Interface mutations in an antibody Fv against a C-X-C motif chemokine

The target is a C-X-C motif chemokine from Pecora: MATESSQMFLLLAVLVLGIFADPSESQELRCQCIQTQSDFISPKFIAKVQIIPEGAHCNRKEIIVTLKDGQLICLDPEAEWVMNIIKKIV

The starting Fv, with chains H: and L: each numbered sequentially, is: VH: QVQLVQSGAEVKKPGSSVKVSCKASGGSSSNYVISWVRQAPGQGLEYLGEVIPISGSTNYNKKFKGRVTITADKSTSTAYMELSSLRSEDTAVYYCARGPLYSDDDGEDKMYWGQGTMVTVSS VL: DVVMTQSPLSLPVTLGQPASISCRSSQSDENGLLIWMFNWFQQRPGQSPRRLIYKASNRDSGVPDRFSGSGSGTDFTLKISRVEAEDVGVYYCMQDLDLPDTFGQGTKLEIK

Here is the predicted structure of the unmutated complex.
């Protein structure tokens, strides 16, 4: 009789833990950028700029550039030169 | 260590074309730019244009109104600059130079120059 | 096109003395980007150009520390703390931010 109560409590603990899963961790798991590059890139070599605001899938702003050699590079949105490059191109 | 070797001197008539080659040897990076610059006798430096060899993307100095064509052949590590409709004022030494697409603090931000190619346009 | 204006155009210097070359760009540079794409070149007699300074103040590989670059906005300076005989040549400033890339007129450094 006591062993059935322990099984019930264990099952309830698993359900309660699942209900309280942290949604902020799942938001970060879908960011497109793993790392950002800090090295300056000349605007004349940038073909495209994509700005992704923070939202449900990523809790940070992302700036992704496509270079004229075909590379995709994530830029640091907090770097001053990055924002000044965006102003120049857009 | 990269070396840039350009084709030899040329003498051309007005109205003709010239094609200068720039062959890279030594280490390689797929992410570089080949630029072309000229210098008339006793004058300063003038930008013609550039190419990114891996994609073929180019930029040109609009001063030349489409007379300049810059290409690259990845299989031979060679860039080319062709100048058409030659005039006497196109007499100059033509240089190629190689630099990175972006500045890299790890020492990849180096610039290399060819030896120059004298092009003389005379009638 | 961006005009790069150098001063002086002729610079006779005594060996061992300092030298200074200034360059002003005609760009408005409203985005503060010119400093990242501002360069100094040296051309010794009969040689190809050589980059000395990039990003306004960074010495290129193999450039002696007697060469220094500084500046902000649209005004830049190249300094040589102690001129040596091998420094004879023509010095060019250059911007490669706005197409077409443009050079200054050149400053001819000579030993007097």

All structures and effects come from comparing computed models, not from measurement.

With H:V33→F, L:N31→W and L:L99→Q in place, the binder is predicted to roughly match the starting design. H:F33 lies against target F45, as the valine does (target residues carry no prefix). L:W31 keeps the backbone hydrogen bond to N84 and extends its packing from K88 to N84 and K87, while L:Q99 only grazes K44, which the leucine covers. Gains and losses may cancel. The start remains the parent, the best design so far, from which each variant is made.

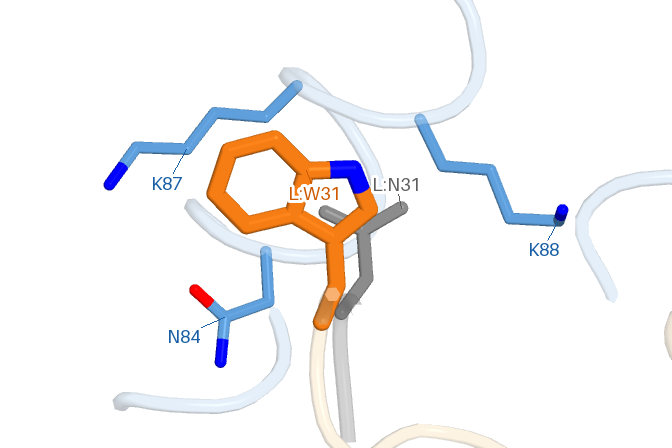
L:N31→W beside N84, K87 and K88, with the old side chain gray, the new one orange and target residues blue. Only one of the repeated predictions is pictured each time, with dashes for its possible hydrogen bonds; a bond that most other predictions lack is treated as absent in the text.

According to the prediction, H:N59→D, H:D104→S and L:N31→T leave the hold on the target about unchanged. H:D59 turns a marginal contact with K68 into a salt bridge, and H:S104 removes a negative charge near D39. Possibly offsetting this, L:T31 gives up K88, H:E50 and H:I52 leave F45, and H:Y102 leaves L67. The parent is retained.

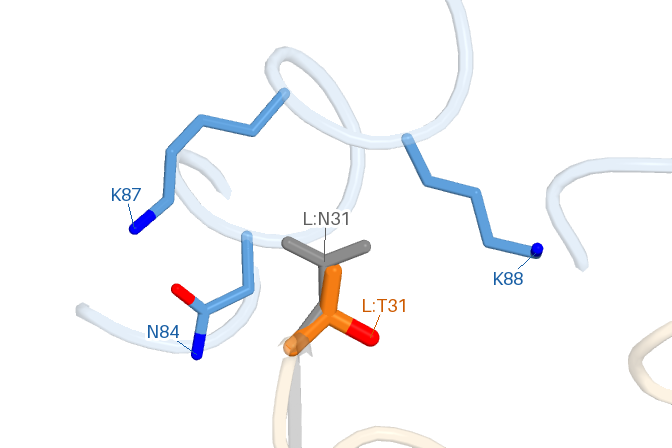
L:N31→T with target N84, K87 and K88.

For this binder, H:L101→Y is modelled as binding-neutral. The ring reaches F45 and L67 as well as the leucine's partner, D69, but the wider contact brings no evident benefit and the mutation is not kept.

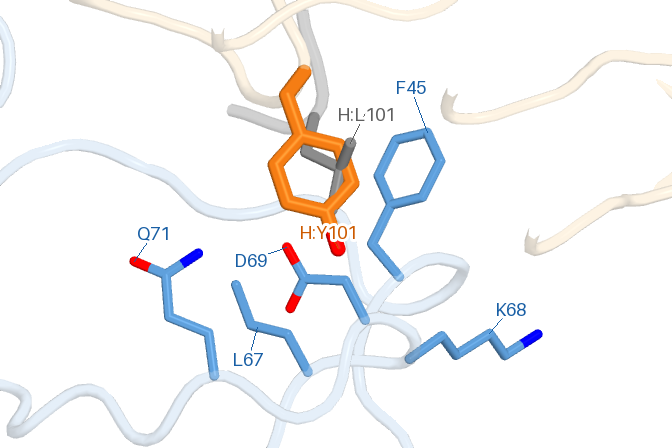
H:L101→Y among target F45, L67, K68, D69 and Q71.

With L:N31→Q installed, the variant is expected to be an equivalent binder. The longer amide keeps the K88 contact and adds packing against N84. The hydrogen bond to N84 persists, presumably because it comes from the binder's backbone. The parent stands.

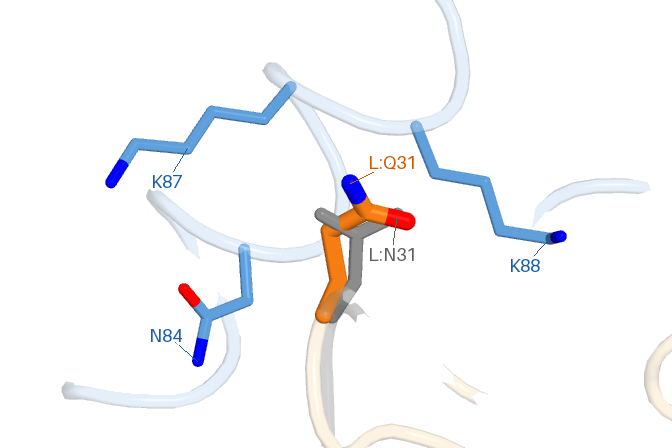
L:N31→Q with target N84, K87 and K88.

Carrying H:L101→I, the binder is predicted to perform much like the parent. Isoleucine stays against D69 and adds F45. As with tyrosine, reaching F45 from here seems to add little, and leucine is retained.

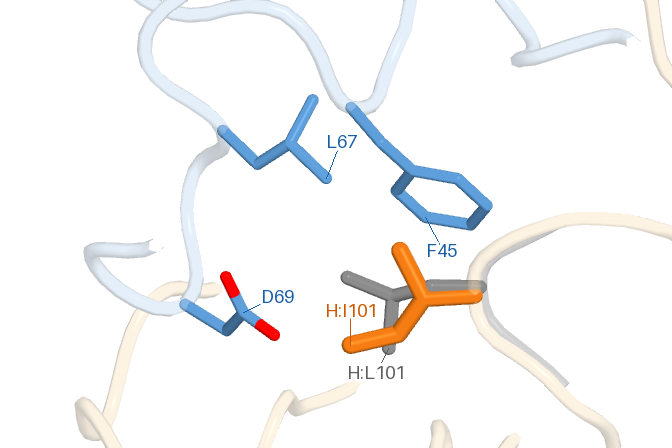
H:L101→I beside target F45, L67 and D69.

In the prediction, H:V33→M, L:N31→W and L:L33→Y make the binder far worse at holding the target. The complex cannot be placed reliably, so the new contacts are unknown. In the parent, H:V33 meets F45, and L:L33 sits among F40 and the helical N84, I85 and K88, where tyrosine may be too bulky. L:W31 is tolerated in the first variant but could crowd a nearby tyrosine. No single mutation can be blamed, and all are dropped.

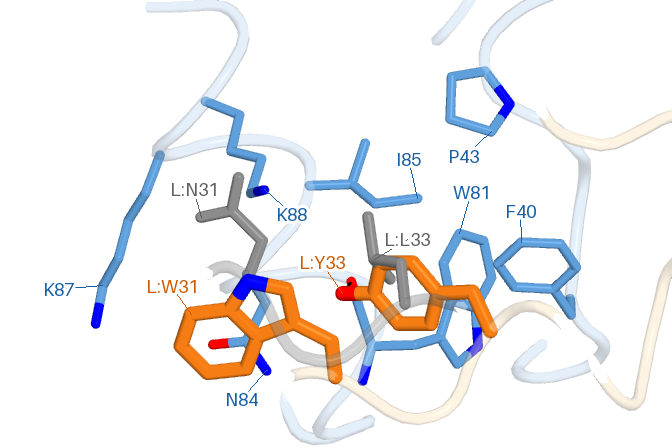
L:L33→Y and L:N31→W with target F40, W81, N84, I85 and K88.

H:Y102→F is computed to help binding. Without its hydroxyl, this CDR-H3 ring keeps Q37 and I41 and exchanges L67 for D39 and I73, suggesting that a wholly nonpolar ring better suits the isoleucine patch. H:L101 gains I41, and L:N31 gains K87. In CDR-H2, the hydrogen bond from H:S55 moves from the K68 backbone to D69, while H:I52 releases K68 and H:I54 releases D69. This variant becomes the parent.

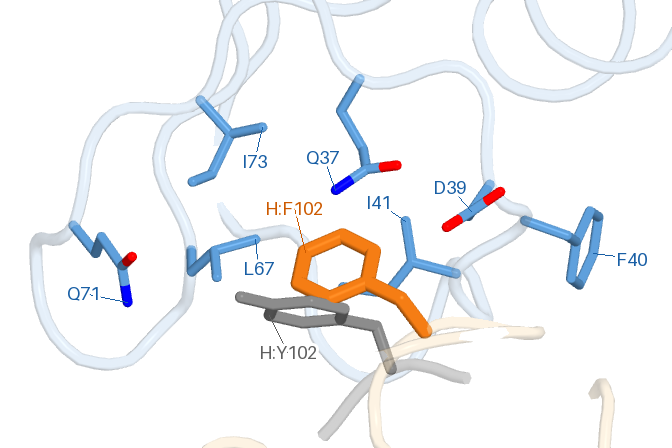
H:Y102→F among target Q37, D39, I41, L67 and I73.

With H:L101→Y installed in this new parent, the variant is expected to be an inferior binder. Tyrosine again meets F45, L67 and D69, and now hydrogen bonds to the D69 backbone, but it forfeits the I41 contact that leucine makes beside H:F102. That loss may explain why a previously neutral mutation now carries a cost. Leucine stays.

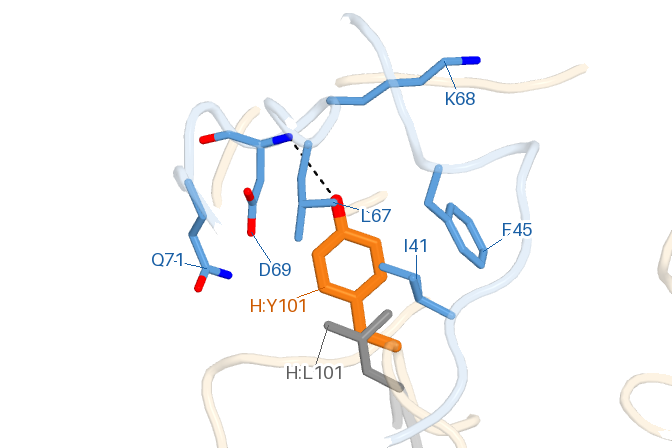
H:L101→Y among target I41, F45, L67 and D69.

With H:D104→P in place, the binder is predicted to outperform the parent. The aspartate lies close to the similarly charged D39, whereas proline is neutral and makes little contact. The gain probably reflects relief of repulsion, though proline may also stiffen CDR-H3. Serine removes the same charge in the second variant, where accompanying mutations may mask a benefit. H:P104 is carried forward.

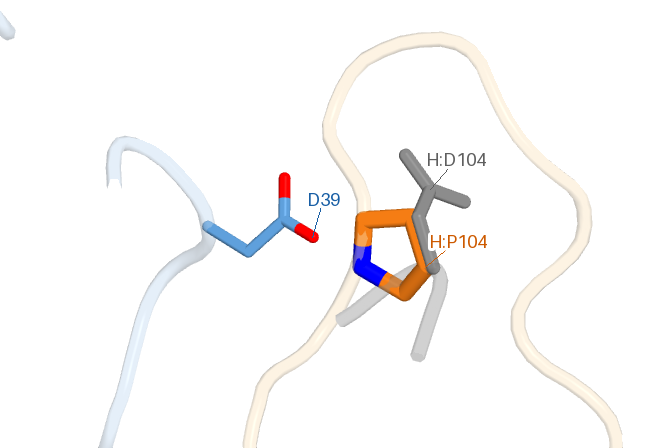
H:D104→P beside target D39.

According to the model, H:E50→M, H:S103→G and L:L97→I greatly weaken the hold on the target. H:M50 still rests against F45 but cannot form the glutamate's salt bridge to K44, although L:D96 gains one. H:G103 preserves the main-chain hydrogen bond with F40 but may loosen the loop, as H:L101 loses I41 and H:F102 loses D39 and I73. L:I97 keeps P43 and trades K88 for F40. The lost charge pair and looser packing are both plausible causes, neither tested alone. The parent is unchanged.

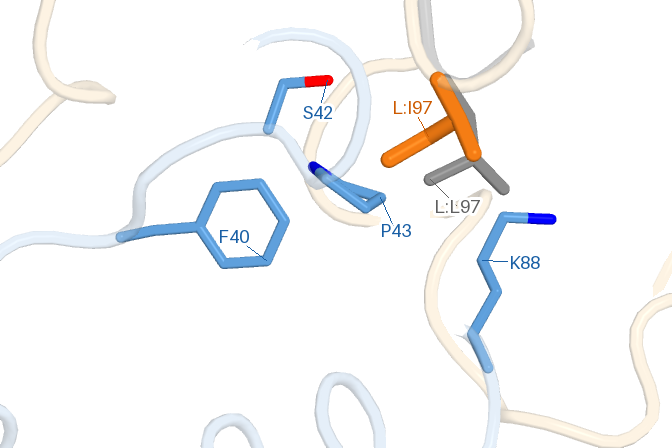
L:L97→I with target F40, S42, P43 and K88.

For this binder, combining H:I52→L, H:S103→I and L:M37→A is predicted to help binding. H:L52 keeps the contact with F45. H:I103 retains the main-chain hydrogen bond with F40 and adds nonpolar packing against that residue, while the smaller L:A37 stays on F40 and withdraws from S42. H:F102 no longer contacts D39. A better fit around F40 is a reasonable inference, although the contributions cannot be separated. All three mutations enter the parent.

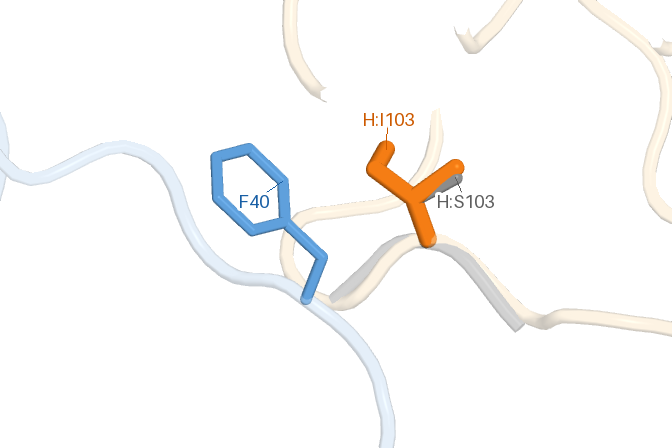
H:S103→I beside target F40.

With L:L33→V installed, the variant is expected to bind about as well as the parent. The shorter side chain holds N84 and I85 but loses K88, which L:L97 picks up. The backbone hydrogen bond from L:N31 to N84 also disappears, suggesting that it is dispensable here. Leucine is retained.

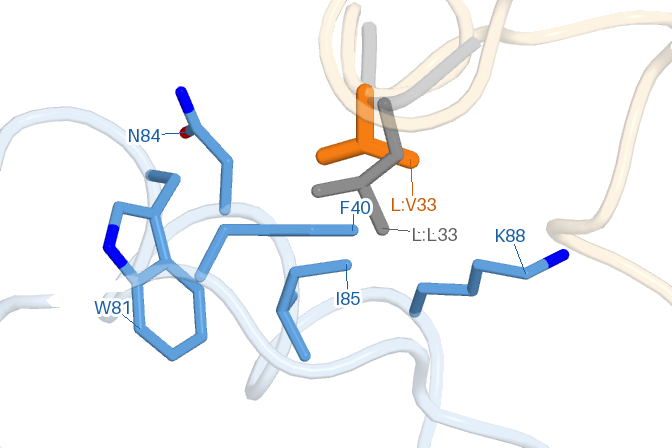
L:L33→V among target F40, W81, N84, I85 and K88.

With H:N59→W, H:F102→I and L:W36→L in place, the binder is predicted to underperform the parent. H:W59 replaces a hydrogen bond to K68 with one to the K44 backbone and lies against F45 and K68, while H:L52 loses F45. H:I102 meets Q37 and D39 but no longer I41 or I73, and its neighbour H:I103 stops packing against F40. L:L36 keeps F40 and W81 but loses E80. Reduced hydrophobic contact from CDR-H3 may be responsible, though no mutation is isolated. None is kept.

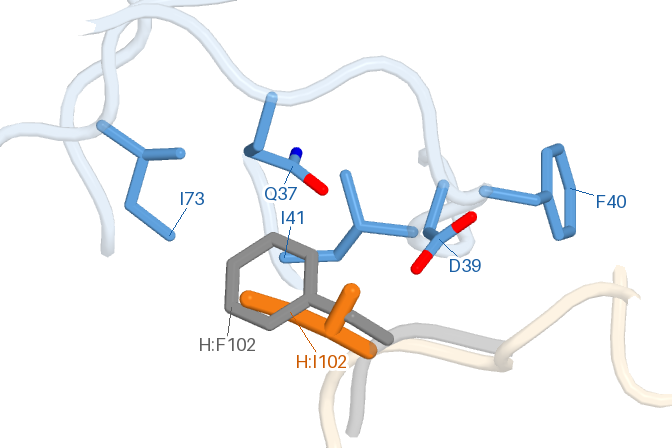
H:F102→I among target Q37, D39, F40, I41 and I73.

By the prediction, H:I103→M, L:N31→Y and L:A37→L make the binder worse at holding the target. H:M103 keeps only the main-chain hydrogen bond with F40, L:L37 reaches back to S42, and L:Y31 adds packing against N84. Gains elsewhere, including a salt bridge from L:D96 to K44, do not compensate. The contacts at H:103 and L:37 revert to their earlier pattern, which supports, without proving, the importance of fit around F40. The parent stands.

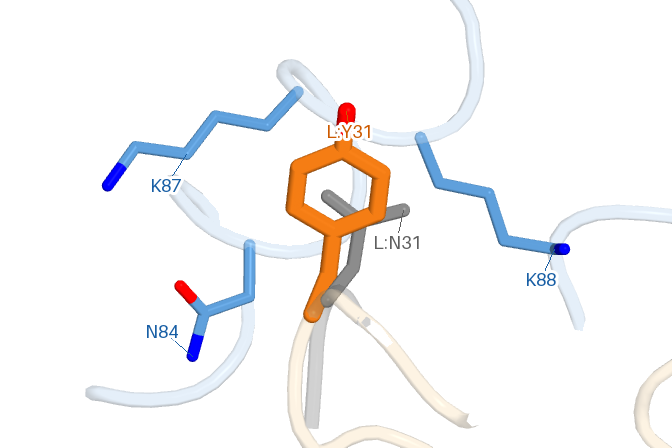
L:N31→Y with target N84, K87 and K88.

L:L99→F is computed to be binding-neutral. The ring lies along K44 as leucine does, so the extra bulk seems to offer little. L:L97 gains a backbone hydrogen bond to S42, while H:N59 loses its bond to K68. The mutation is not kept.

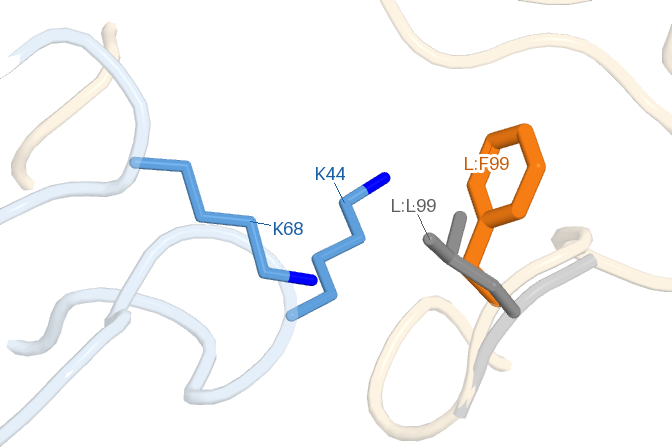
L:L99→F beside target K44 and K68.

The best design carries H:I52→L, H:Y102→F, H:S103→I, H:D104→P and L:M37→A. Its interface is confidently modelled, and it is predicted to bind far better than the start.

Its sequence is: VH: QVQLVQSGAEVKKPGSSVKVSCKASGGSSSNYVISWVRQAPGQGLEYLGEVLPISGSTNYNKKFKGRVTITADKSTSTAYMELSSLRSEDTAVYYCARGPLFIPDDGEDKMYWGQGTMVTVSS VL: DVVMTQSPLSLPVTLGQPASISCRSSQSDENGLLIWAFNWFQQRPGQSPRRLIYKASNRDSGVPDRFSGSGSGTDFTLKISRVEAEDVGVYYCMQDLDLPDTFGQGTKLEIK

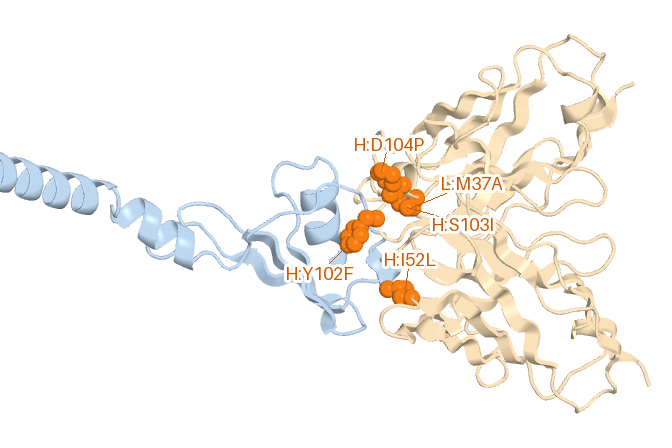
The final complex, with the target pale blue, the binder pale orange and side chains that differ from the start as orange spheres.

Against this target, the predictions favor a nonpolar CDR-H3 over the loop from Q37 to I41. The clearest preferences are phenylalanine at H:102, reaching I41 and I73, and uncharged proline at H:104, facing D39. Alongside that phenylalanine, leucine is preferred to tyrosine at H:101. Combined mutations suggest flanking F40 with isoleucine at H:103 and a small residue at L:37, with L:W36 spanning F40 and W81. The best model also covers F45 with aliphatic H:V33 and H:L52, and pairs acids with lysines: H:E50 and L:D101 with K44, and L:D98 with K88. Positions L:31 and L:99 appear tolerant. The predictions disfavor an acid at H:104 and, less certainly, losing the charge at H:50, removing the ring at H:102, or placing a bulky aromatic at L:33, where leucine or valine suffices.